How does an antibody grip a surface where long, positively charged side chains lie among acidic groups and small nonpolar patches? Any group it buries must give up water and find a suitable partner instead. Our target is an HPF/RaiA family ribosome-associated protein from Neiella, possibly just one domain of it, and the site spans strands and neighboring helical residues. All structures here are computer models, and all effects on binding are calculated from them rather than measured.

The target sequence: MLIVLQSAGAPLTPSLEDYIRRRINFSLARFSNEVRKIKVRVSDTAGAGGSYVKRCLIKVSLKNNADVTIEDVQDKAVLAVDRAAHRAKKTLLRRLTQRRRKNRFQGSRFSHSAA

The starting antibody Fv: VH: EVQLVESGGGLIQPGGSLRLSCAASGLDFDDSIMSWVRQAPGKGLEWVSVIFSNGITSYADSVKGRFTISRDNSKNTLYLQMNSLRAEDTAVYYCARRESSKFSWGQGTLVTVSS VL: DIQMTQSPSSLSASVGDRVTITCQASQDIDDFLNWYQQKPGKAPKLLIYDATKLETGVPSRFSGSGSGTDFTFTISSLQPEDIATYYCQQFVDIPYTFGQGTRLEIK

In silico complex, binder last:
Amino acid sequence: MLIVLQSAGAPLTPSLEDYIRRRINFSLARFSNEVRKIKVRVSDTAGAGGSYVKRCLIKVSLKNNADVTIEDVQDKAVLAVDRAAHRAKKTLLRRLTQRRRKNRFQGSRFSHSAA
Amino acid sequence: EVQLVESGGGLIQPGGSLRLSCAASGLDFDDSIMSWVRQAPGKGLEWVSVIFSNGITSYADSVKGRFTISRDNSKNTLYLQMNSLRAEDTAVYYCARRESSKFSWGQGTLVTVSS
Amino acid sequence: DIQMTQSPSSLSASVGDRVTITCQASQDIDDFLNWYQQKPGKAPKLLIYDATKLETGVPSRFSGSGSGTDFTFTISSLQPEDIATYYCQQFVDIPYTFGQGTRLEIK
């Protein structure tokens, strides 16, 4: 599963980069047959009230479906990654479960009147 | 279908205050990233503020300290409290909701700041 | 903040003409760019998302291309109903900034 990492502002530390790859794999590897590429961008921004926030943007490019883009902000980078990855998993489950139901063929389970 | 309906615009004198509301329906408001975007007469679009589902906010420099974005998830409503209004704040104010790569927009509410 | 520069600021064209509008980002925004159409008195309408993808219900004469910093929006055969102002918007980072807009008129 191809994972592309980017940062805005300070470069990603090796430990954060490794954490992101592990977290993305933990959350999303189950969808690897449906996923073409995952882009993860981590950035800094100033929040209201003088707090600094970390922003995680995840774009999951799908082979046979519209891309999924998730954005989350937190006071720490690892938490932003965790929450964004969790949201991406939820969205992919919904998207792909809907696709599986749509692709399912009705068998003879609902046969016409046996009467 | 996502529907966003802004209200609360009107004519106000410089230095005055006004509170805008945006009623949202057809979406998971609790999990939505919500923004205000404004457009001065005859001018382009300007992002004003964003509020994330966890309550973290960010503002354009032109409005920091004067405007406060907030949300009431029990009422599916986004707010913009505008204080110390200036003539340059005259604009149509749009409510916008981000889903993946797409933004849904309301029809806007006009705020006019004039003596 | 990421600045978005649109060109031209206005243009006039005839029905049937090919129309091209460009948008340049002050830094690499990958493909996190949307194109909108706005008619007088109306909210912006999404036409193209993720730089190249056509929104549902949008006519195929509209298209987008580019990635990184240079983006192009094209109307392959201008129609009378395409009179509007067009905007690009980046959404790779907050604030989600817009280009200045391009006002399109029919000759």
């Amino acid at each position: 599963m191809l994972i592309v990492l980017q940062s805005a502002g300070a470069p990603l530390t090796p430990s954060l980069e490794d954490y992101i790859r592990r977290r993305i794999n933990f959350s999303l590897a189950r969808f690897s047959n449906e996923v073409r590429k995952i882009k993860v961008r981590v950035s800094d921004t100033a929040g209201a009230g003088g707090s600094y926030v970390k922003r995680c943007l995840i774009k999951v490019s799908l082979k046979n479906n519209a891309d999924v883009t998730i954005e989350d902000v937190q006071d720490k980078a690892v938490l932003a990654v965790d929450r964004a990855a969790h949201r991406a998993k939820k969205t992919l489950l919904r998207r792909l479960t809907q696709r599986r139901r749509k692709n399912r063929f009705q068998g003879s389970r609902f046969s016409h009147s046996a009467a | 279908e996502v529907q966003l309906v802004e209200s609360g615009g009107g004519l106000i004198q410089p230095g005055g205050s006004l509170r805008l509301s945006c009623a949202a329906s057809g979406l998971d408001f609790d999990d939505s990233i919500m923004s205000w975007v404004r457009q001065a007469p005859g001018k382009g679009l300007e992002w004003v503020s964003v509020i994330f589902s966890n309550g973290i906010t960010s503002y354009a420099d032109s409005v920091k300290g004067r405007f406060t974005i907030s949300r009431d998830n029990s009422k599916n409503t986004l707010y913009l409290q505008m204080n110390s209004l200036r003539a340059e704040d005259t604009a149509v104010y749009y409510c916008a909701r981000r889903e993946s790569s797409k933004f849904s927009w309301g029809q806007g509410t006009l705020v006019t700041v004039s003596s | 903040d990421i600045q978005m520069t649109q060109s031209p600021s206005s243009l006039s064209a005839s029905v049937g003409d090919r129309v091209t509008i460009t948008c340049q980002a002050s830094q690499d925004i990958d493909d996190f760019l949307n194109w909108y159409q706005q008619k007088p008195g109306k909210a912006p309408k999404l036409l193209i998302y993720d730089a190249t993808k056509l929104e549902t219900g949008v006519p195929s004469r509209f298209s987008g291309s580019g990635s990184g910093t240079d983006f192009t929006f094209t109307i392959s055969s201008l129609q009378p109903e395409d009179i509007a102002t067009y905007y690009c918007q980046q959404f790779v980072d907050i604030p989600y900034t817009f280009g200045q807009g391009t006002r399109l008129e029919i000759k």

HC and LC mark the antibody's heavy and light chains, each numbered sequentially. Residues without either prefix belong to the target.

What happens with HC S100Y + LC I94E + LC Y96W, in CDR-H3 and CDR-L3? The calculation strongly disfavors this candidate. Originally, HC Ser100 hydrogen-bonds to the Thr69 backbone, LC Ile94 rests against Thr45, and LC Tyr96 hydrogen-bonds to Glu71. No reliable pose emerges afterward, so we cannot tell whether added bulk or added charge is responsible.

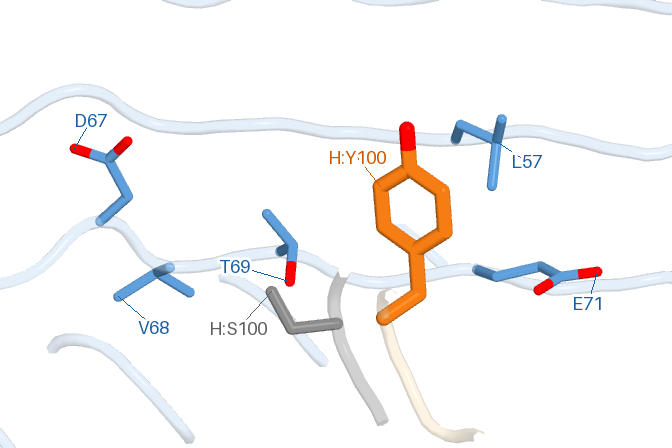
HC S100Y near Thr69 and Glu71, with the old side chain gray, the new one orange and target residues blue, as in all close-ups. The close-ups each come from a single predicted structure, whose polar contacts are dashed; the discussion ignores those that don't recur across predictions.

How does LC D31P + LC D50I, in CDR-L1 and CDR-L2, fare? It is predicted to bind far more weakly. Both aspartates form salt bridges with Lys59, and LC Asp31 also reaches Lys39. The new pose is uncertain, but removing these lysines' charge partners is a plausible cost.

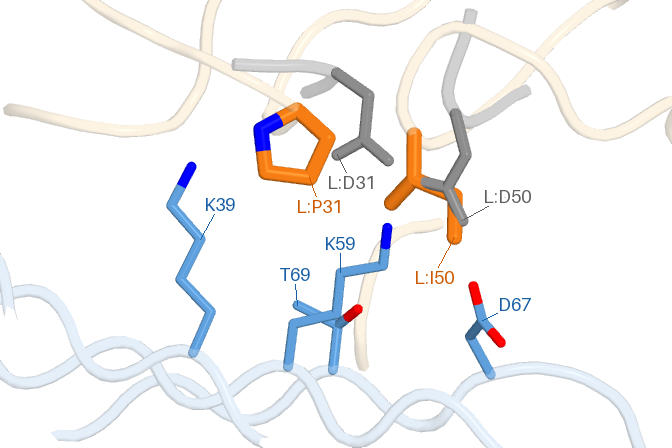
LC D31P + LC D50I with Lys39, Lys59 and Asp67.

What about HC S58V alone, in CDR-H2? This replacement is expected to enhance affinity. Serine only grazes Ala46, while valine brushes both Thr45 and Ala46. Elsewhere, LC Ile94 settles against Arg55 and LC Asp93 loses its hydrogen bond to Ser43. A nonpolar group may suit this spot, though such light contacts explain little. This becomes the best design so far.

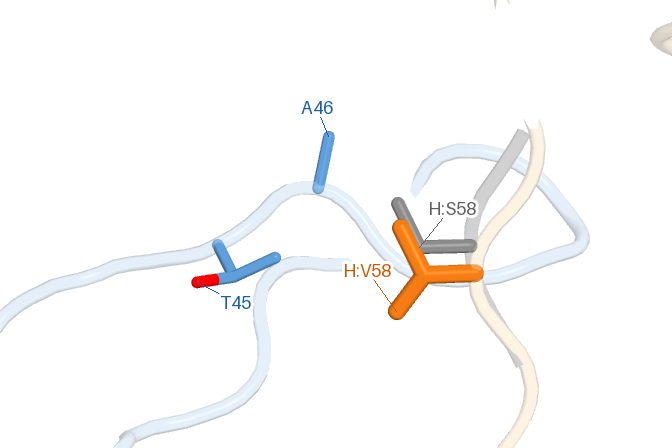
HC S58V beside Thr45 and Ala46.

And next door, HC Y59W? Predicted binding is essentially unchanged. Either ring lies against Ala48, in a target loop, and so small a partner may offer the larger ring nothing extra. We keep tyrosine.

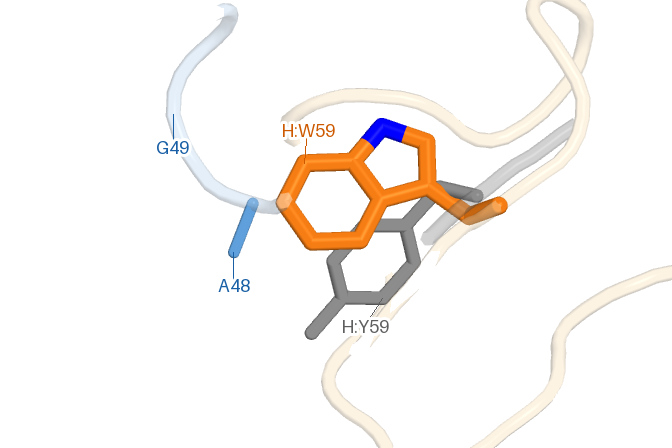
HC Y59W beside Ala48 and Gly49.

What does HC D31L + LC I94V do? It is predicted to destabilize the complex. In CDR-H1, leucine keeps a backbone hydrogen bond to Arg87 but forfeits the aspartate's salt bridges to helical Arg87 and Lys90. The shorter LC Val94 only skims Arg55, and LC Asp93 loses its pairing with Arg41. Both lost charge pairing and looser packing could contribute.

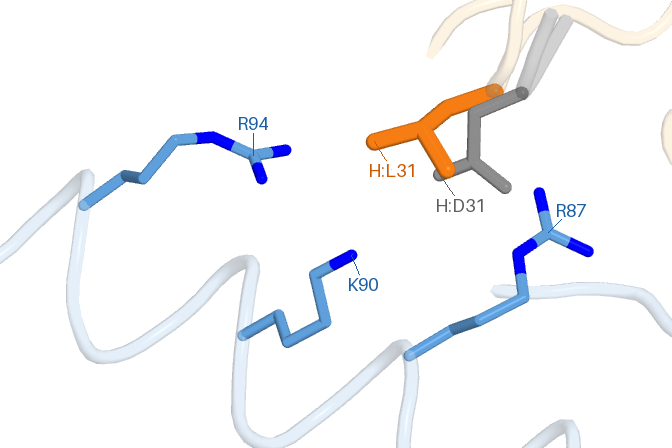
HC D31L facing Arg87, Lys90 and Arg94.

Where does HC I33Y + LC D50R + LC V92I take us? Affinity is expected to fall sharply. HC Tyr33, in CDR-H1, retains the packing on Glu71 and adds hydrogen bonds to its backbone and to Arg87. LC Ile92, in CDR-L3, reproduces valine's contacts. LC Arg50 pairs with Asp67 but puts positive charge against Lys59, the aspartate's former partner. That repulsion is a suspect, although it is not tested alone.

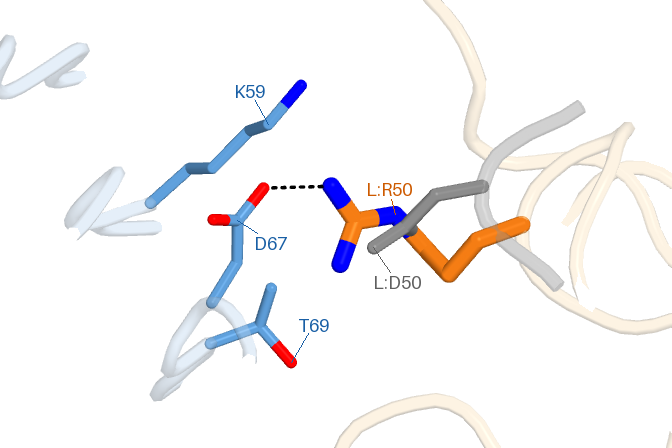
LC D50R with Lys59, Asp67 and Thr69.

How about HC R98P + LC I94D? This pair is heavily disfavored by the calculation. HC Arg98, in CDR-H3, bridges to Glu71 while sitting near the like charge of Arg55, against which LC Ile94 packs. Proline might distort the loop, and aspartate removes a nonpolar side chain, but without a dependable pose these remain guesses.

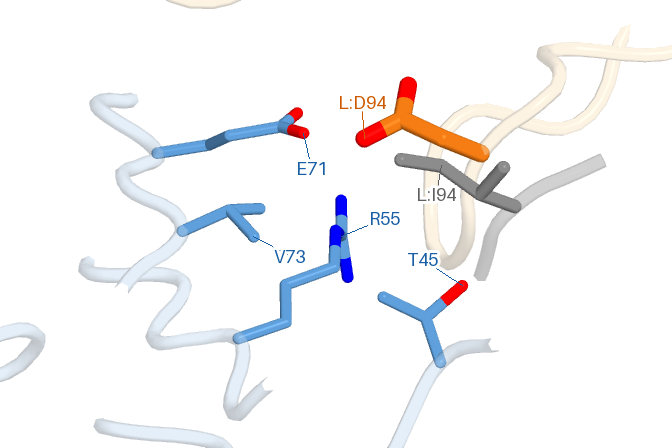
LC I94D among Thr45, Arg55, Glu71 and Val73.

What follows from HC S100D + LC F91W? The candidate is predicted to bind much more tightly. HC Asp100 preserves serine's hydrogen bond to the Thr69 backbone and adds a salt bridge to helical Arg95, which HC Glu99 now also engages. In CDR-L3, LC Trp91 trades a backbone hydrogen bond to Arg55 for packing on Thr69, and HC Ser101 lets go of Thr69. The acidic pair probably helps, though tryptophan may share the credit. Both replacements enter the best design so far.

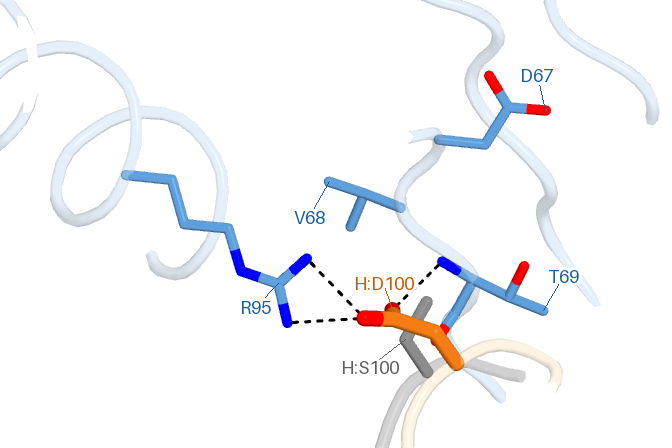
HC S100D with Thr69 and Arg95.

What if we then make HC D100F + LC D30S + LC D93S? A large reduction in affinity is expected. HC Phe100 lies against Val68, Thr69 and Thr91, but Arg95 loses both acidic partners. LC Ser30, in CDR-L1, offers Lys39 a hydrogen bond in place of a salt bridge, and LC Ser93, in CDR-L3, gives up the bridges to Arg41 and Arg55. The new contacts apparently cannot repay so much lost charge pairing.

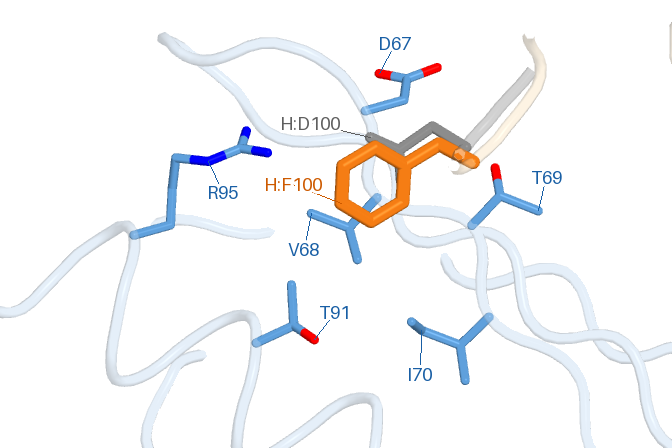
HC D100F with Val68, Thr69, Thr91 and Arg95.

And with HC D100Y + LC D50S + LC D93L? This is predicted to destabilize the complex severely. HC Tyr100 contacts Thr91 and hydrogen-bonds to Arg94, LC Ser50 hydrogen-bonds to Lys59, and LC Leu93 leans on Ala8. Each finds a partner, yet all three aspartates' salt bridges vanish, as does that of HC Glu99, again suggesting that charge matters here.

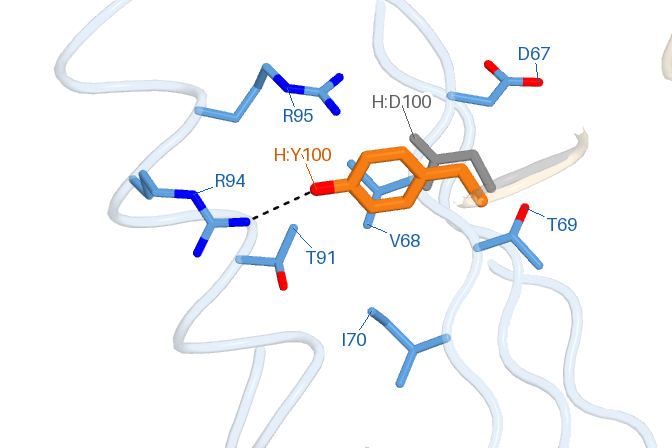
HC D100Y with Thr91, Arg94 and Arg95.

How does LC W91F + LC D93S compare? Modelled binding is much weaker. LC Phe91 leaves Thr69 and recovers the backbone hydrogen bond to Arg55, while LC Ser93 scarcely reaches the arginines that aspartate engages. HC Glu99 also parts from Arg95. Losing LC Asp93 is common to three poor candidates, which implicates it without isolating it.

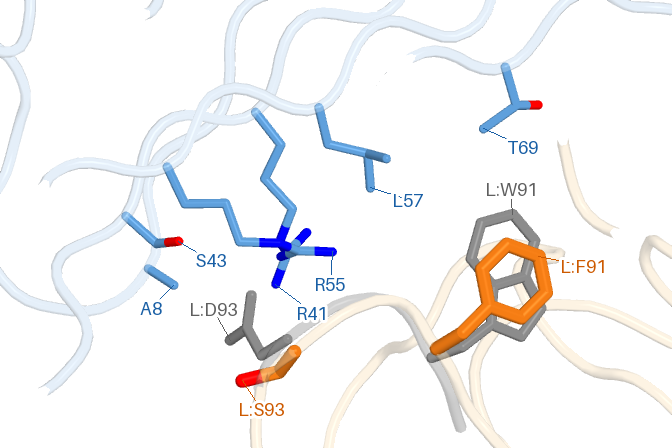
LC W91F + LC D93S with Arg41, Arg55 and Thr69.

What comes of HC N54R + LC W91H? The calculation shows no real preference. In CDR-H2, HC Arg54 swaps asparagine's hydrogen bond to the Val73 backbone for one to Gln74, and lies against the similarly charged Arg83. LC His91 gives up the Thr69 packing and only brushes Arg55. Unless the effects cancel, tryptophan is not essential here. Neither replacement is kept.

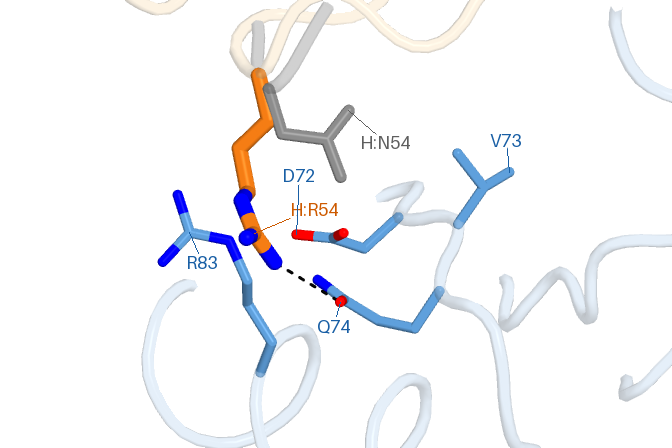
HC N54R with Val73, Gln74 and Arg83.

What does HC T57K, also in CDR-H2, change? Expected affinity stays about level. Both residues hydrogen-bond to Ala48 from backbone to backbone, which probably makes the side chain unimportant. Threonine stays.

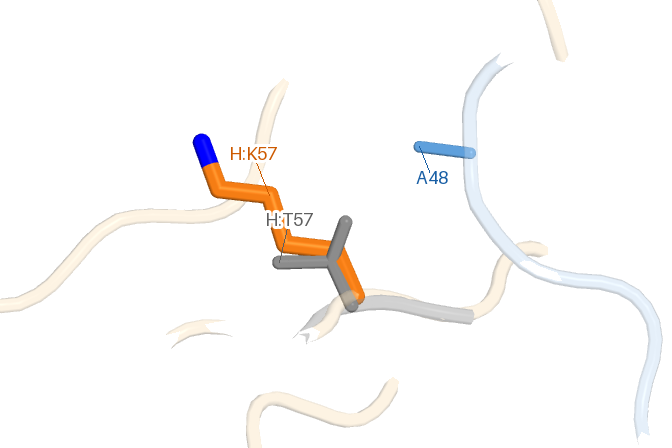
HC T57K beside Ala48.

What is the effect of HC F52K + HC R98V + HC D100S? The calculation disfavors it by a wide margin. It removes the CDR-H2 ring that covers Glu71 and Val73, along with the CDR-H3 side chains that pair with Glu71 and Arg95. No trustworthy pose is available to separate these losses.

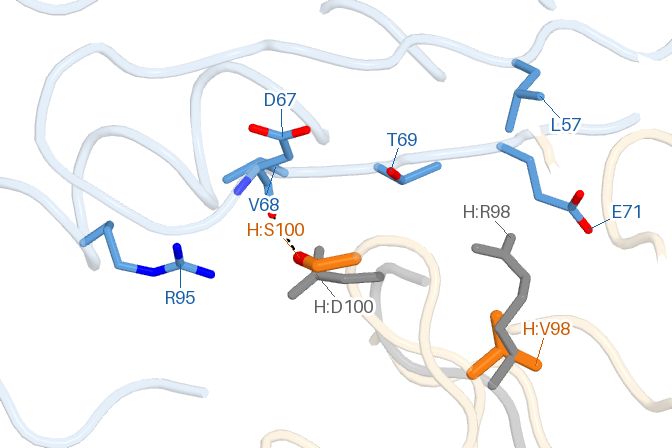
HC D100S + HC R98V with Thr69, Glu71 and Arg95.

How does HC R98S + LC F32W + LC W91Y perform? It is predicted to stabilize the complex. HC Ser98 surrenders the Glu71 salt bridge but also removes a positive charge near Arg55. In CDR-L1, LC Trp32 extends phenylalanine's coverage of Leu57 and Lys59 to Gln6, Lys39 and Arg41. LC Tyr91 leaves Thr69 to pack on Leu57, hydrogen-bonding to Lys59 and, through its backbone, to Arg55. Broader aromatic packing and less repulsion may both help. We carry all three forward in the best design so far.

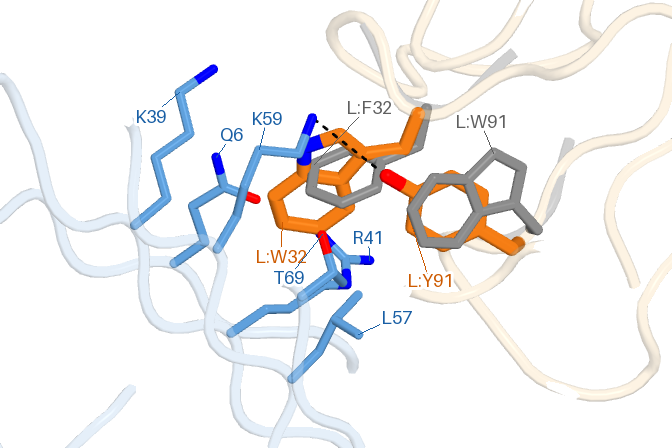
LC F32W + LC W91Y with Gln6, Lys39, Arg41, Leu57 and Lys59.

What about HC D31L + LC V92Y + LC I94T? The calculation points to far weaker binding. LC Tyr92 keeps valine's contacts and adds a hydrogen bond to Arg41, but HC Leu31 loses the Arg87 salt bridge, and LC Thr94 exchanges packing on Arg55 for a hydrogen bond to Thr45. These losses echo the earlier HC Leu31 candidate and may outweigh the new bonds.

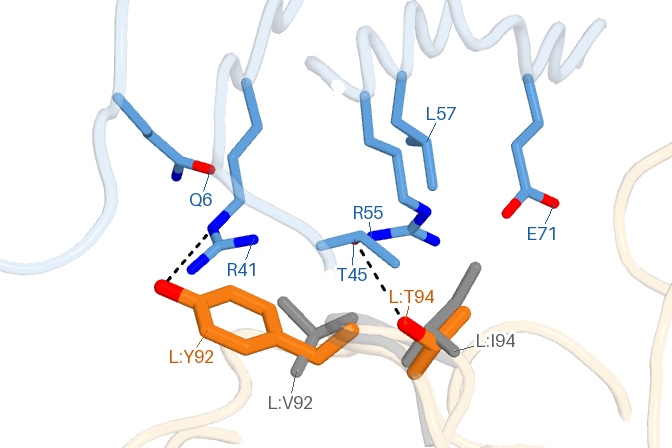
LC V92Y + LC I94T with Arg41, Thr45 and Arg55.

The overall best design therefore carries HC S58V + HC R98S + HC S100D + LC F32W + LC F91Y. It has a confidently modelled interface and is predicted to bind much more tightly than the starting antibody.

Its sequence: VH: EVQLVESGGGLIQPGGSLRLSCAASGLDFDDSIMSWVRQAPGKGLEWVSVIFSNGITVYADSVKGRFTISRDNSKNTLYLQMNSLRAEDTAVYYCARSEDSKFSWGQGTLVTVSS VL: DIQMTQSPSSLSASVGDRVTITCQASQDIDDWLNWYQQKPGKAPKLLIYDATKLETGVPSRFSGSGSGTDFTFTISSLQPEDIATYYCQQYVDIPYTFGQGTRLEIK

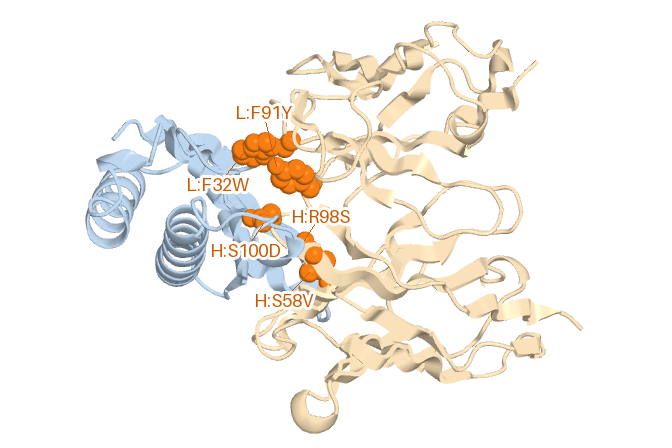
The final complex, with the target pale blue, the binder pale orange and side chains that differ from the start as orange spheres.

So what does this target want? The predictions favor acids facing its basic residues: HC Asp31 at Arg87, HC Glu99 and HC Asp100 at Arg95, LC Asp30, LC Asp31 and LC Asp50 around Lys39 and Lys59, and LC Asp93 at Arg41. They favor aromatics across the strands, with LC Trp32 and LC Tyr91 over Leu57 and HC Phe52 over Val73, plus nonpolar HC Val58 and LC Ile94. HC Ser98 shows that a small neutral residue can serve near Glu71, while HC Thr57 and HC Tyr59 each tolerate the replacement tried.

The calculations argue against trading those acids for neutral or positive side chains, even when new contacts appear, and against shrinking LC Ile94 or making it polar. Because most replacements come in groups, these preferences are firmer as a pattern than at any single position.